The target is a bacterial transcriptional repressor.

Target sequence: MKKEEISRCMSLLAERGVRWTVQRYAVLEYLCEHRDHPTAEDIYRGLKERLPAISRATVYNTLELLKEHGLVKELVIEKERARYDFDTSEHVHLKCRVCGRVYDLGVPPPSVSAEAEGHRVEELVCYAVGVCRGCREEEGA

Starting minibinder sequence: QPYSLKDVEYAIEILREQGIMSPENFDAFMKKLREIKKAGSSKDKIKLIKELIEMIKEAYGEDNEPFADLIDMLKEIKKELAKQQ

Structure prediction before any mutation:
């Protein structure tokens, strides 16, 4: 199931002239399997042992490629680094200010017209900041 | 970032898991890879790498992109071994 989805994504890239490589496959597979919103450094460290030849540059370039083709979503919800999400649907995220983890929220994002007030809206970026359930439970909230 | 035989092993495993590589070819390529790892000299490794490249070409052709990437890895390892003598 997940392997078929990854293979379909790689085939789509090939139709668009993007060469198949094992390193590009590995980055996409990592994102499909790790839905905890990893950073580029998380991906690099996660792949390095099994793919010793992989570089940070390859990871960054692959992520940019995947983003360009709509296969992953870049989450710019931290000042110092981006996170990445294989789920490209519109949905809301929560960043926990205590543990720093990023969660999917099951609430609908706000509705904004593609053309509003004479502006063209190309992307809606929506996230919440708060304290996650786990951190609240540790404090006995 | 030079390729290693570990990168090749991972690539072979992925192609098998995806169903792109047959079980028979997987077994043959992995057997050859183990022979390459055990070879005592760079000259012997280069010879065995050439054999593996030909096995892949015969089974899947040169223009099959996943296997073209694998062949390129092997060629780079061979080239690096030739430099080290």
């Amino acid at each position: 199931m997940k392997k078929e989805e990854i293979s379909r994504c790689m085939s789509l890239l090939a139709e668009r002239g993007v060469r198949w490589t094992v390193q590009r496959y590995a980055v996409l597979e990592y994102l499909c399997e790790h839905r905890d919103h990893p950073t580029a450094e998380d991906i690099y460290r996660g792949l390095k042992e099994r793919l010793p030849a992989i570089s940070r540059a390859t990871v960054y370039n692959t992520l940019e490629l995947l983003k360009e083709h709509g296969l992953v979503k870049e989450l710019v919800i931290e000042k110092e680094r981006a996170r990445y999400d294989f789920d490209t649907s519109e949905h809301v995220h929560l960043k926990c200010r205590v543990c720093g983890r990023v969660y999917d929220l099951g609430v609908p994002p706000p509705s904004v017209s593609a053309e509003a007030e004479g502006h063209r809206v190309e992307e809606l970026v929506c996230y919440a900041v708060g304290v996650c359930r786990g951190c609240r439970e540790e404090e006995g909230a | 970032q030079p390729y290693s035989l570990k990168d090749v092993e991972y690539a072979i495993e992925i192609l098998r898991e995806q169903g792109i590589m047959s079980p028979e070819n997987f077994d043959a390529f992995m057997k050859k890879l183990r022979e390459i790892k055990k070879a005592g000299s760079s000259k012997d490794k280069i010879k065995l790498i050439k054999e593996l490249i030909e096995m892949i070409k015969e089974a899947y052709g040169e223009d099959n992109e996943p296997f073209a990437d694998l062949i390129d890895m092997l060629k780079e390892i061979k080239k690096e071994l030739a430099k080290q003598q």

All structures here are computed, and every effect on binding is a prediction drawn from them rather than a measurement.

Candidate 1 makes the replacements S4A, D7L and E17Y in the starting binder, which is the first template, and the set is predicted to be damaging. In the template, binder Asp7 lies against target Leu51 and Ala53 and hydrogen-bonds to the Ala53 backbone, while binder Glu17 forms a salt bridge with target Lys3. Binder Ser4 only grazes the target. The candidate cannot be placed reliably, so its contacts are unknown, but a leucine side chain cannot make the hydrogen bond and tyrosine cannot make the salt bridge.

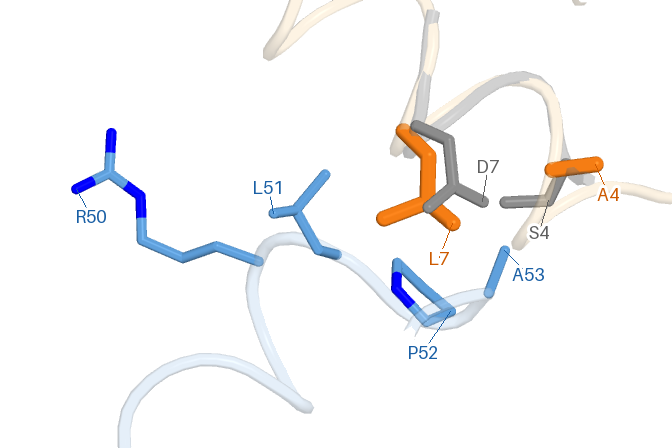
D7L and S4A near target Arg50, Leu51, Pro52 and Ala53, with old side chains in gray, new ones in orange and target residues in blue. Throughout, dashed lines are the polar contacts of just the one model drawn; the text goes by what most predictions agree on, which may be fewer bonds.

Candidate 2 carries Q18M alone, which is predicted to be advantageous. Binder Gln18, in helix 1, rests on target Tyr25 and hydrogen-bonds to it. Methionine gives up that bond, stays against Tyr25 and also reaches target Trp20. A flexible, nonpolar side chain appears to suit these aromatic rings better than an amide does. This candidate becomes the template.

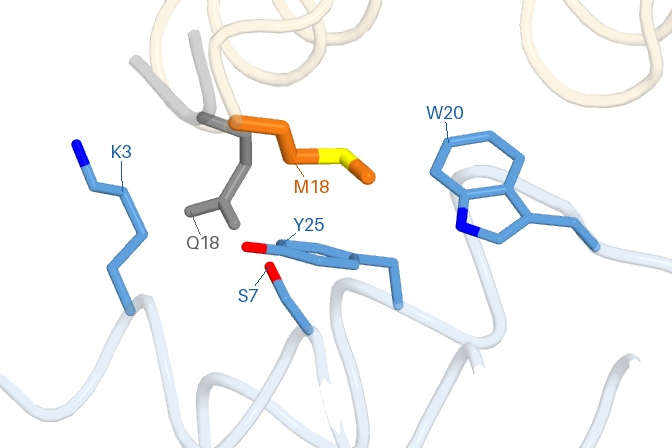
Q18M with target Lys3, Ser7, Trp20 and Tyr25.

Candidate 3 combines D7L, Y10L, E13G and E65D, and is predicted to be severely damaging. No dependable binding arrangement emerges. In the template, binder Tyr10 sits among target Val22, Ala26, Arg50 and Leu51 and hydrogen-bonds to target Glu29. Leucines at binder positions 7 and 10 remove both side chains' capacity for hydrogen bonding, and glycine may loosen helix 1. Binder Glu13 and Glu65 have only marginal contacts to lose.

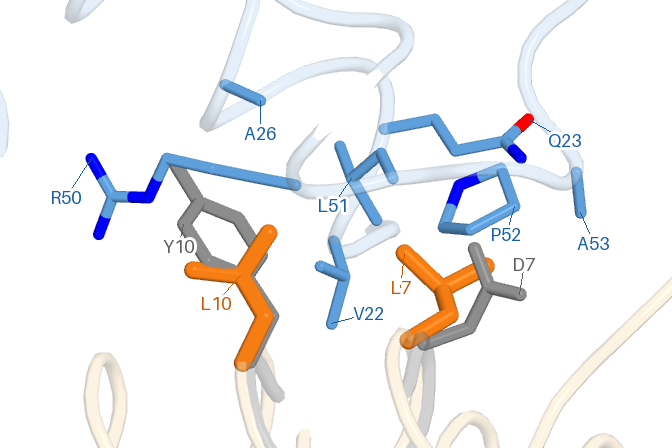
Y10L and D7L beside target Val22, Ala26, Arg50, Leu51 and Ala53.

In candidate 4, I14V, E17S and A68E together are predicted to be advantageous. Binder Ile14 contacts target Tyr25, whereas the smaller valine meets target Trp20 and Val22 as well, perhaps because the helix can settle closer. Binder Ser17 loses a backbone hydrogen bond to target Lys3, but it also removes a negative charge from beside target Glu29, which plausibly relieves repulsion. Binder position 68 only brushes target Arg19, before and after. The contributions cannot be separated, and all three replacements enter the template.

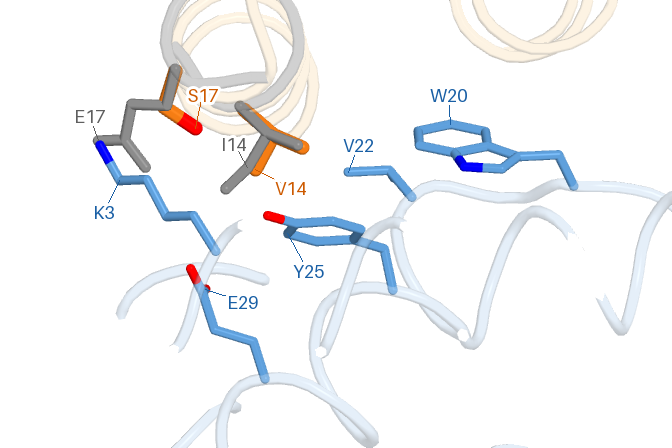
I14V and E17S with target Lys3, Trp20, Val22, Tyr25 and Glu29.

Y3F, D7E, E65M and D69S make up candidate 5, and their predicted effect is damaging. Binder Phe3 and Glu7 keep their contacts with target Ala53, although Glu7 leaves target Pro52. More changes in helix 4. There binder Met65 loses a hydrogen bond to the target Trp20 backbone. Binder Ser69 picks up such a bond, but gives up the aspartate's salt bridge to target Arg19, its contact with Thr21 and its bond to the Val22 backbone. Binder Val14 and Met18 also lose some packing. The thinner polar network along this target loop is a likely cost.

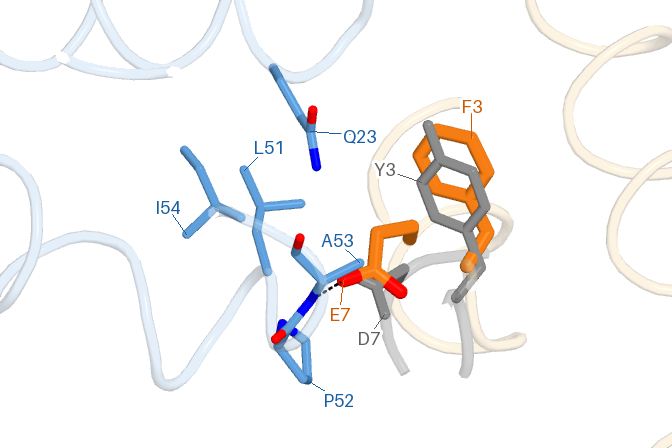
D7E and Y3F near target Gln23, Leu51, Pro52, Ala53 and Ile54.

Candidate 6, with S17M, M18F, P66V and M73I, is predicted to be highly damaging. In the template, binder Met18 lies against target Trp20 and Tyr25, binder Pro66 against Trp20, and binder Met73 against target Val22. The candidate yields no trustworthy complex. A rigid ring and branched side chains may fit this patch poorly despite being nonpolar, though no single replacement can be blamed.

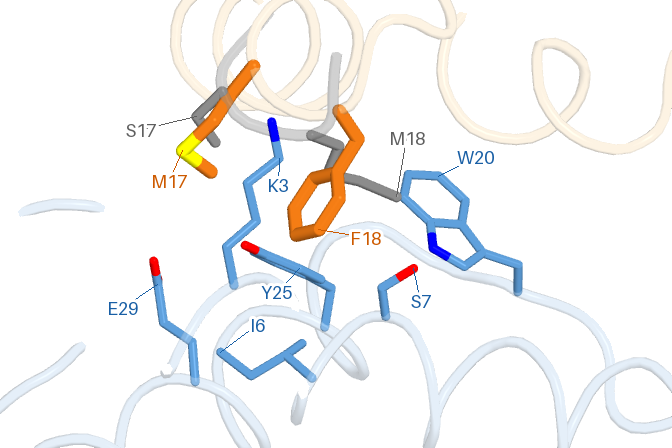
M18F and S17M with target Lys3, Ile6, Ser7, Trp20 and Tyr25.

For candidate 7, the replacements are S4T, D7E, A11L and M18E, and the prediction is strongly damaging. Binder Ala11 touches target Val22. Leucine reaches target Trp20 too, but the binder shifts, and its Tyr3, Val14 and Leu15 lose contact with target Ala53, Val22 and Trp20, respectively. Binder Glu18 hydrogen-bonds to target Ser7 and Tyr25 while leaving Trp20, and binder Glu7 again leaves target Pro52. One reading is that bulk at position 11 pushes helix 1 out of place, at a cost the new bonds do not repay.

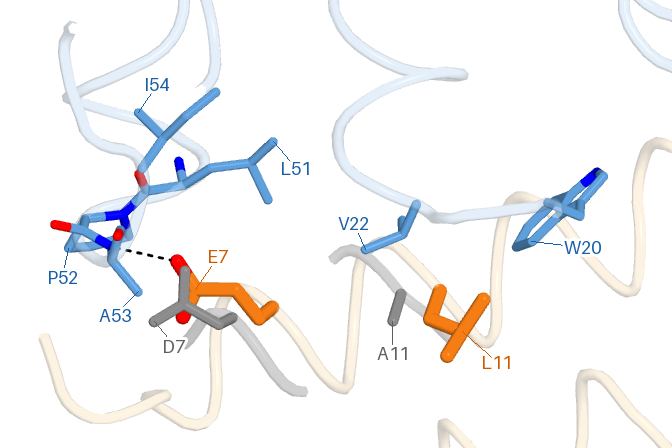
D7E and A11L beside target Trp20, Val22, Leu51, Pro52 and Ala53.

Candidate 8 introduces P2N, S4T, S17Y and G19D, a combination predicted to be advantageous. Binder Tyr17 lies along target Lys3 and makes a backbone hydrogen bond to it, where serine hardly reached. Binder Asp19, in the loop after helix 1, adds a salt bridge to the same lysine. Binder Met18 trades target Trp20 for Ser7, while binder positions 2 and 4 stay peripheral. The gain probably comes from engaging both the hydrocarbon stem and the charge of the lysine. It also suggests that Tyr17 was not the main liability in candidate 1. All four replacements join the template.

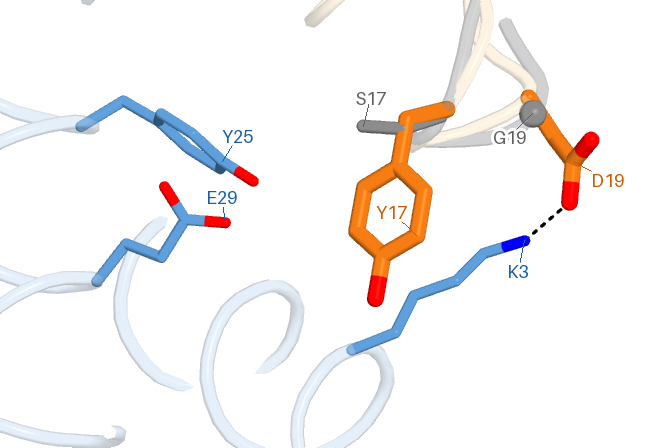
S17Y and G19D with target Lys3, Tyr25 and Glu29.

E68I, the sole replacement in candidate 9, is predicted to be tolerated, with essentially no change. Binder Glu68 only skims target Arg19, and isoleucine makes no lasting contact. Nearby, binder Glu65 loses its hydrogen bond to the target Trp20 backbone, apparently at little cost. The template keeps Glu68.

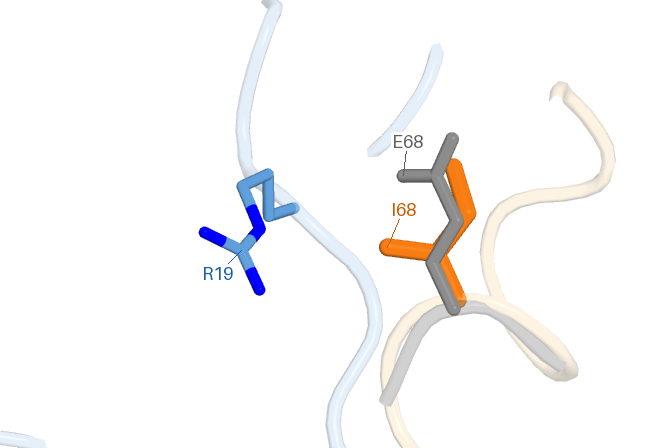
E68I next to target Arg19.

Candidate 10 brings together K6E, A11M, Y17E and E65M, which are predicted to be severely damaging. The modeling finds no convincing placement. Binder Lys6 in the template rests on target Pro52 and engages target Glu49 through a salt bridge and a bond to its backbone, so reversing the charge would be expected to repel. The other replacements may crowd target Val22, return an acid to the vicinity of target Glu29 and remove the bond to the target Trp20 backbone.

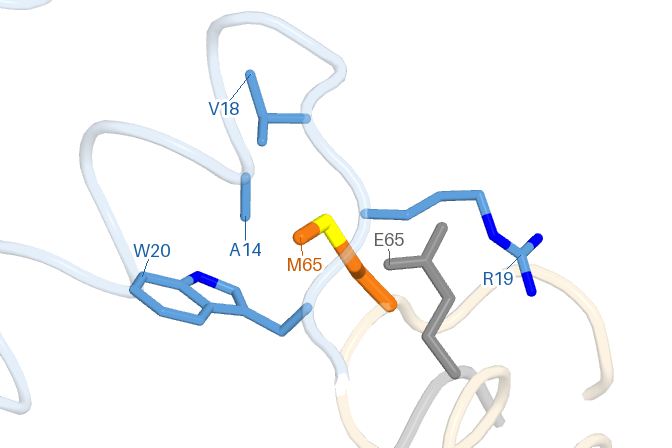
E65M with target Ala14, Val18, Arg19 and Trp20.

With Y10E, M18R and D72G, candidate 11 is predicted to be very damaging. The binder adopts a different orientation, in which its Glu10 touches target Thr21 and makes none of the tyrosine's contacts. Binder Arg18 keeps target Tyr25 but loses Ile6 and Ser7, and binder Gly72 loses the salt bridge to target Arg19. An acid at position 10 seems ill suited to a largely nonpolar site bordered by target Glu29, and may help drive the rearrangement.

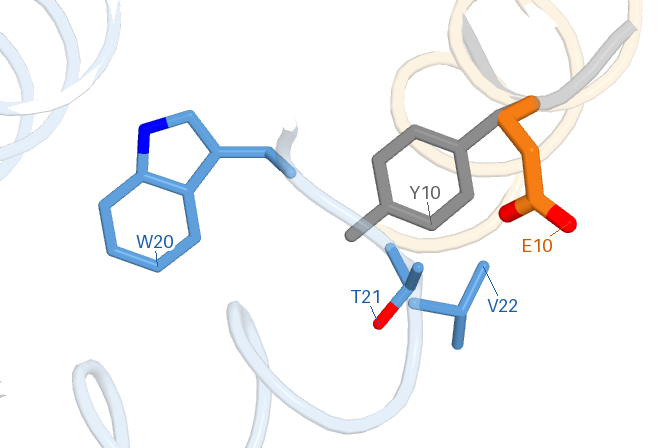
Y10E near target Trp20, Thr21 and Val22.

Candidate 12 contains L15I, K57R and D69H, and is predicted to be damaging. Binder Ile15 nearly loses the contact that leucine makes with target Trp20. Binder His69 preserves the aspartate's contacts, including the bond to the target Val22 backbone, and adds packing against that valine. Binder position 57, in helix 3, has no steady contact either way. Elsewhere, binder Tyr3, Tyr10 and Met18 lose target Ala53, Ala26 and Ser7, respectively, suggesting that a local gain is outweighed by a looser fit along helix 1.

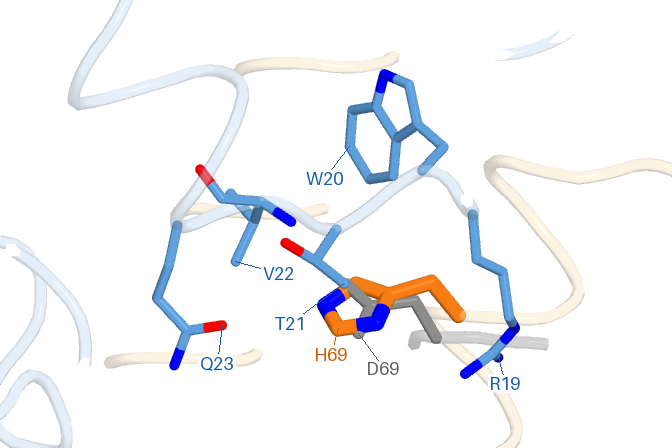
D69H with target Arg19, Trp20, Thr21, Val22 and Gln23.

In candidate 13, the predicted effect of Y3L, D7E and E68Q is damaging. Binder Leu3 scarcely reaches target Ala53, on which the tyrosine rests. Binder Glu7 retains the aspartate's contacts, and binder Gln68 makes none that persist. Binder Met18 gains target Lys3, while binder Glu65 loses its hydrogen bond, a loss tolerated in candidate 9. The missing ring at position 3 or the longer acid at position 7 may be responsible, but the contacts do not settle which.

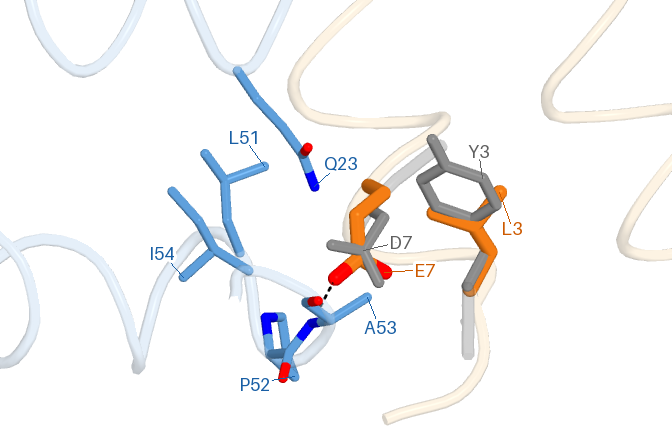
D7E and Y3L beside target Gln23, Leu51, Pro52, Ala53 and Ile54.

Candidate 14 isolates A11L, and this replacement is predicted to be severely damaging by itself. The methyl group of binder Ala11 sits against target Val22, and with leucine there the complex cannot be modeled reliably. The likely explanation is a space that accepts only a small side chain, which agrees with the displaced binder in candidate 7.

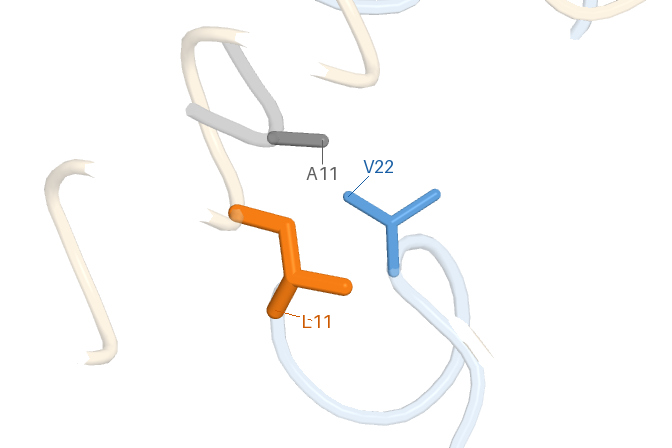
A11L opposite target Val22.

Q1F, D7M, Y10I and D69Y, in candidate 15, are predicted to be highly damaging. No credible bound structure results. Binder Gln1 is peripheral in the template, but binder Asp7, Tyr10 and Asp69 hydrogen-bond to the target's Ala53 backbone, Glu29 and Val22 backbone, respectively. Changing all three probably disturbs the anchoring of helices 1 and 4 at once.

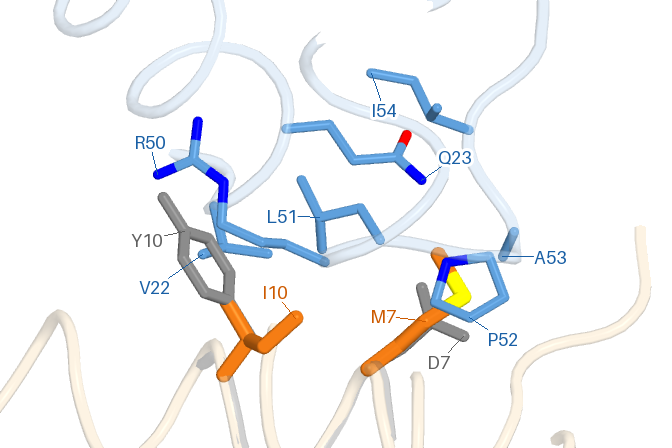
Y10I and D7M near target Val22, Arg50, Leu51, Pro52 and Ala53.

Candidate 16 has the single replacement D7I, predicted to be strongly damaging. The binder no longer finds a well-defined position. Isoleucine could in principle pack against target Leu51 and Ala53, but its side chain cannot reproduce the aspartate's hydrogen bond to the Ala53 backbone. Covering that backbone without a polar partner is a plausible penalty, consistent with the candidates carrying leucine or methionine here.

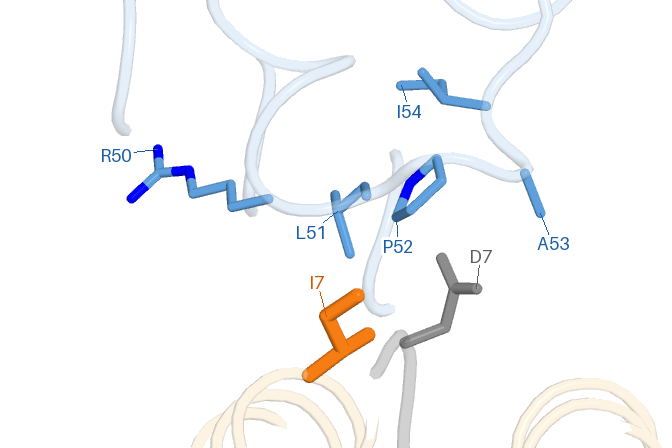
D7I with target Arg50, Leu51, Pro52, Ala53 and Ile54.

Candidate 17 carries K6R, Y10H, Y17L and D72P, and the set is predicted to be very damaging. Its placement is too uncertain to read new contacts. Arginine keeps the charge of binder Lys6, but histidine is smaller than binder Tyr10 and may fail to span from target Val22 to Glu29. Leucine may cover target Lys3 less well. Proline cannot form the salt bridge to target Arg19 and may also distort helix 4.

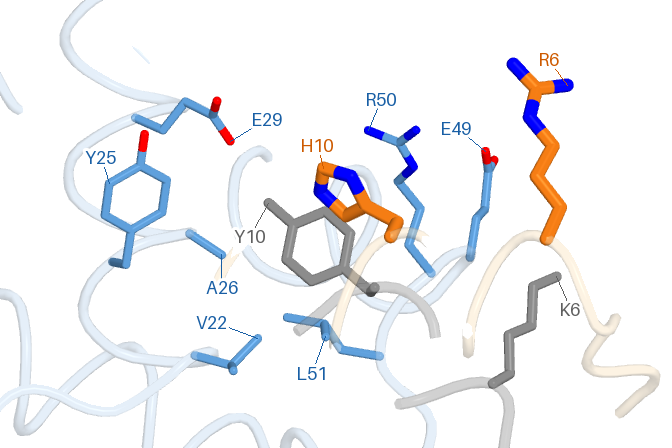
Y10H and K6R beside target Val22, Ala26, Glu29, Glu49, Arg50 and Leu51.

For candidate 18, Y10V, A11F and E68D are predicted to be severely damaging, and no reliable complex is obtained. Valine probably underfills the site of binder Tyr10 and cannot bond to target Glu29, while phenylalanine puts a large ring against target Val22, where even leucine fares badly. Binder position 68 likely matters little, given its tolerance of isoleucine.

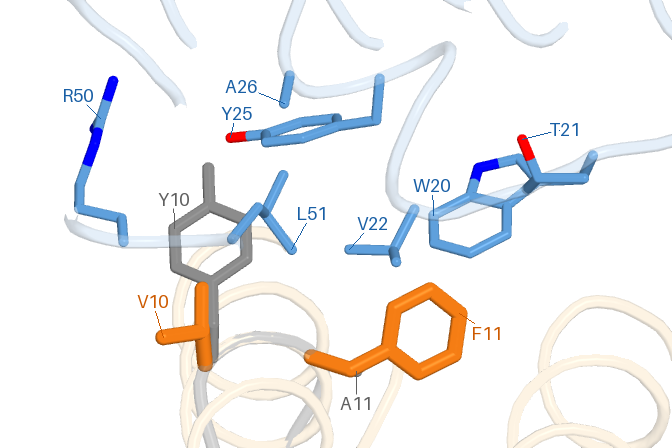
Y10V and A11F with target Trp20, Val22, Tyr25, Ala26, Arg50 and Leu51.

The best design overall is candidate 8, which is predicted to be far better than the starting binder and has a confidently modeled interface. It differs from the start by P2N, S4T, I14V, E17Y, Q18M, G19D and A68E.

Final sequence: QNYTLKDVEYAIEVLRYMDIMSPENFDAFMKKLREIKKAGSSKDKIKLIKELIEMIKEAYGEDNEPFEDLIDMLKEIKKELAKQQ

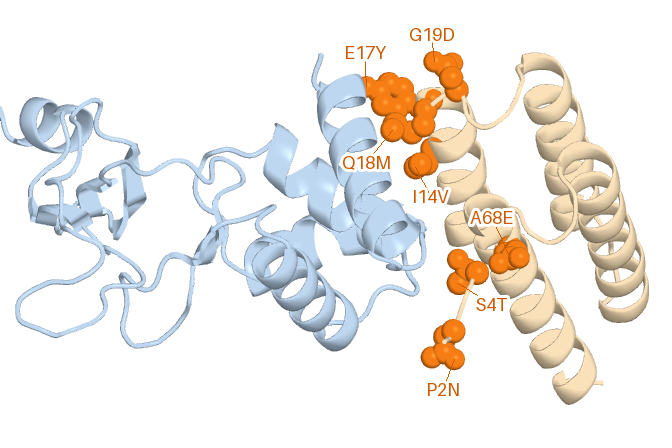
The whole final complex, with the target in pale blue, the binder in pale orange and side chains that differ from the start as orange spheres.

The predictions favor a binder whose helix 1 fits closely over target Trp20, Val22 and Tyr25, with polar anchors around that patch. Single replacements give the clearest evidence: binder position 7 favors aspartate, bonded to the target Ala53 backbone, position 11 favors a small alanine against target Val22, and position 18 favors methionine over glutamine beside target Tyr25.

Grouped replacements support further preferences less directly. Binder Tyr10 combines broad packing with a bond to target Glu29, binder Val14 and Leu15 cover the nonpolar patch, and binder Tyr3 rests on target Ala53. Binder Tyr17 and Asp19 engage target Lys3, while binder Lys6 and Asp72 complement the charges of target Glu49 and Arg19. In helix 4, the favored design keeps Asp69 bonded to the target Val22 backbone, with binder Pro66 and Met73 packed alongside. Binder position 68 appears to have room for variation.

The predictions disfavor bulk at binder position 11 and nonpolar side chains at position 7, where even glutamate appears only in poorer candidates. More tentatively, they argue against replacing Tyr10, placing acids near target Glu29 or Glu49, and putting glycine or proline in the middle of the contacting helices.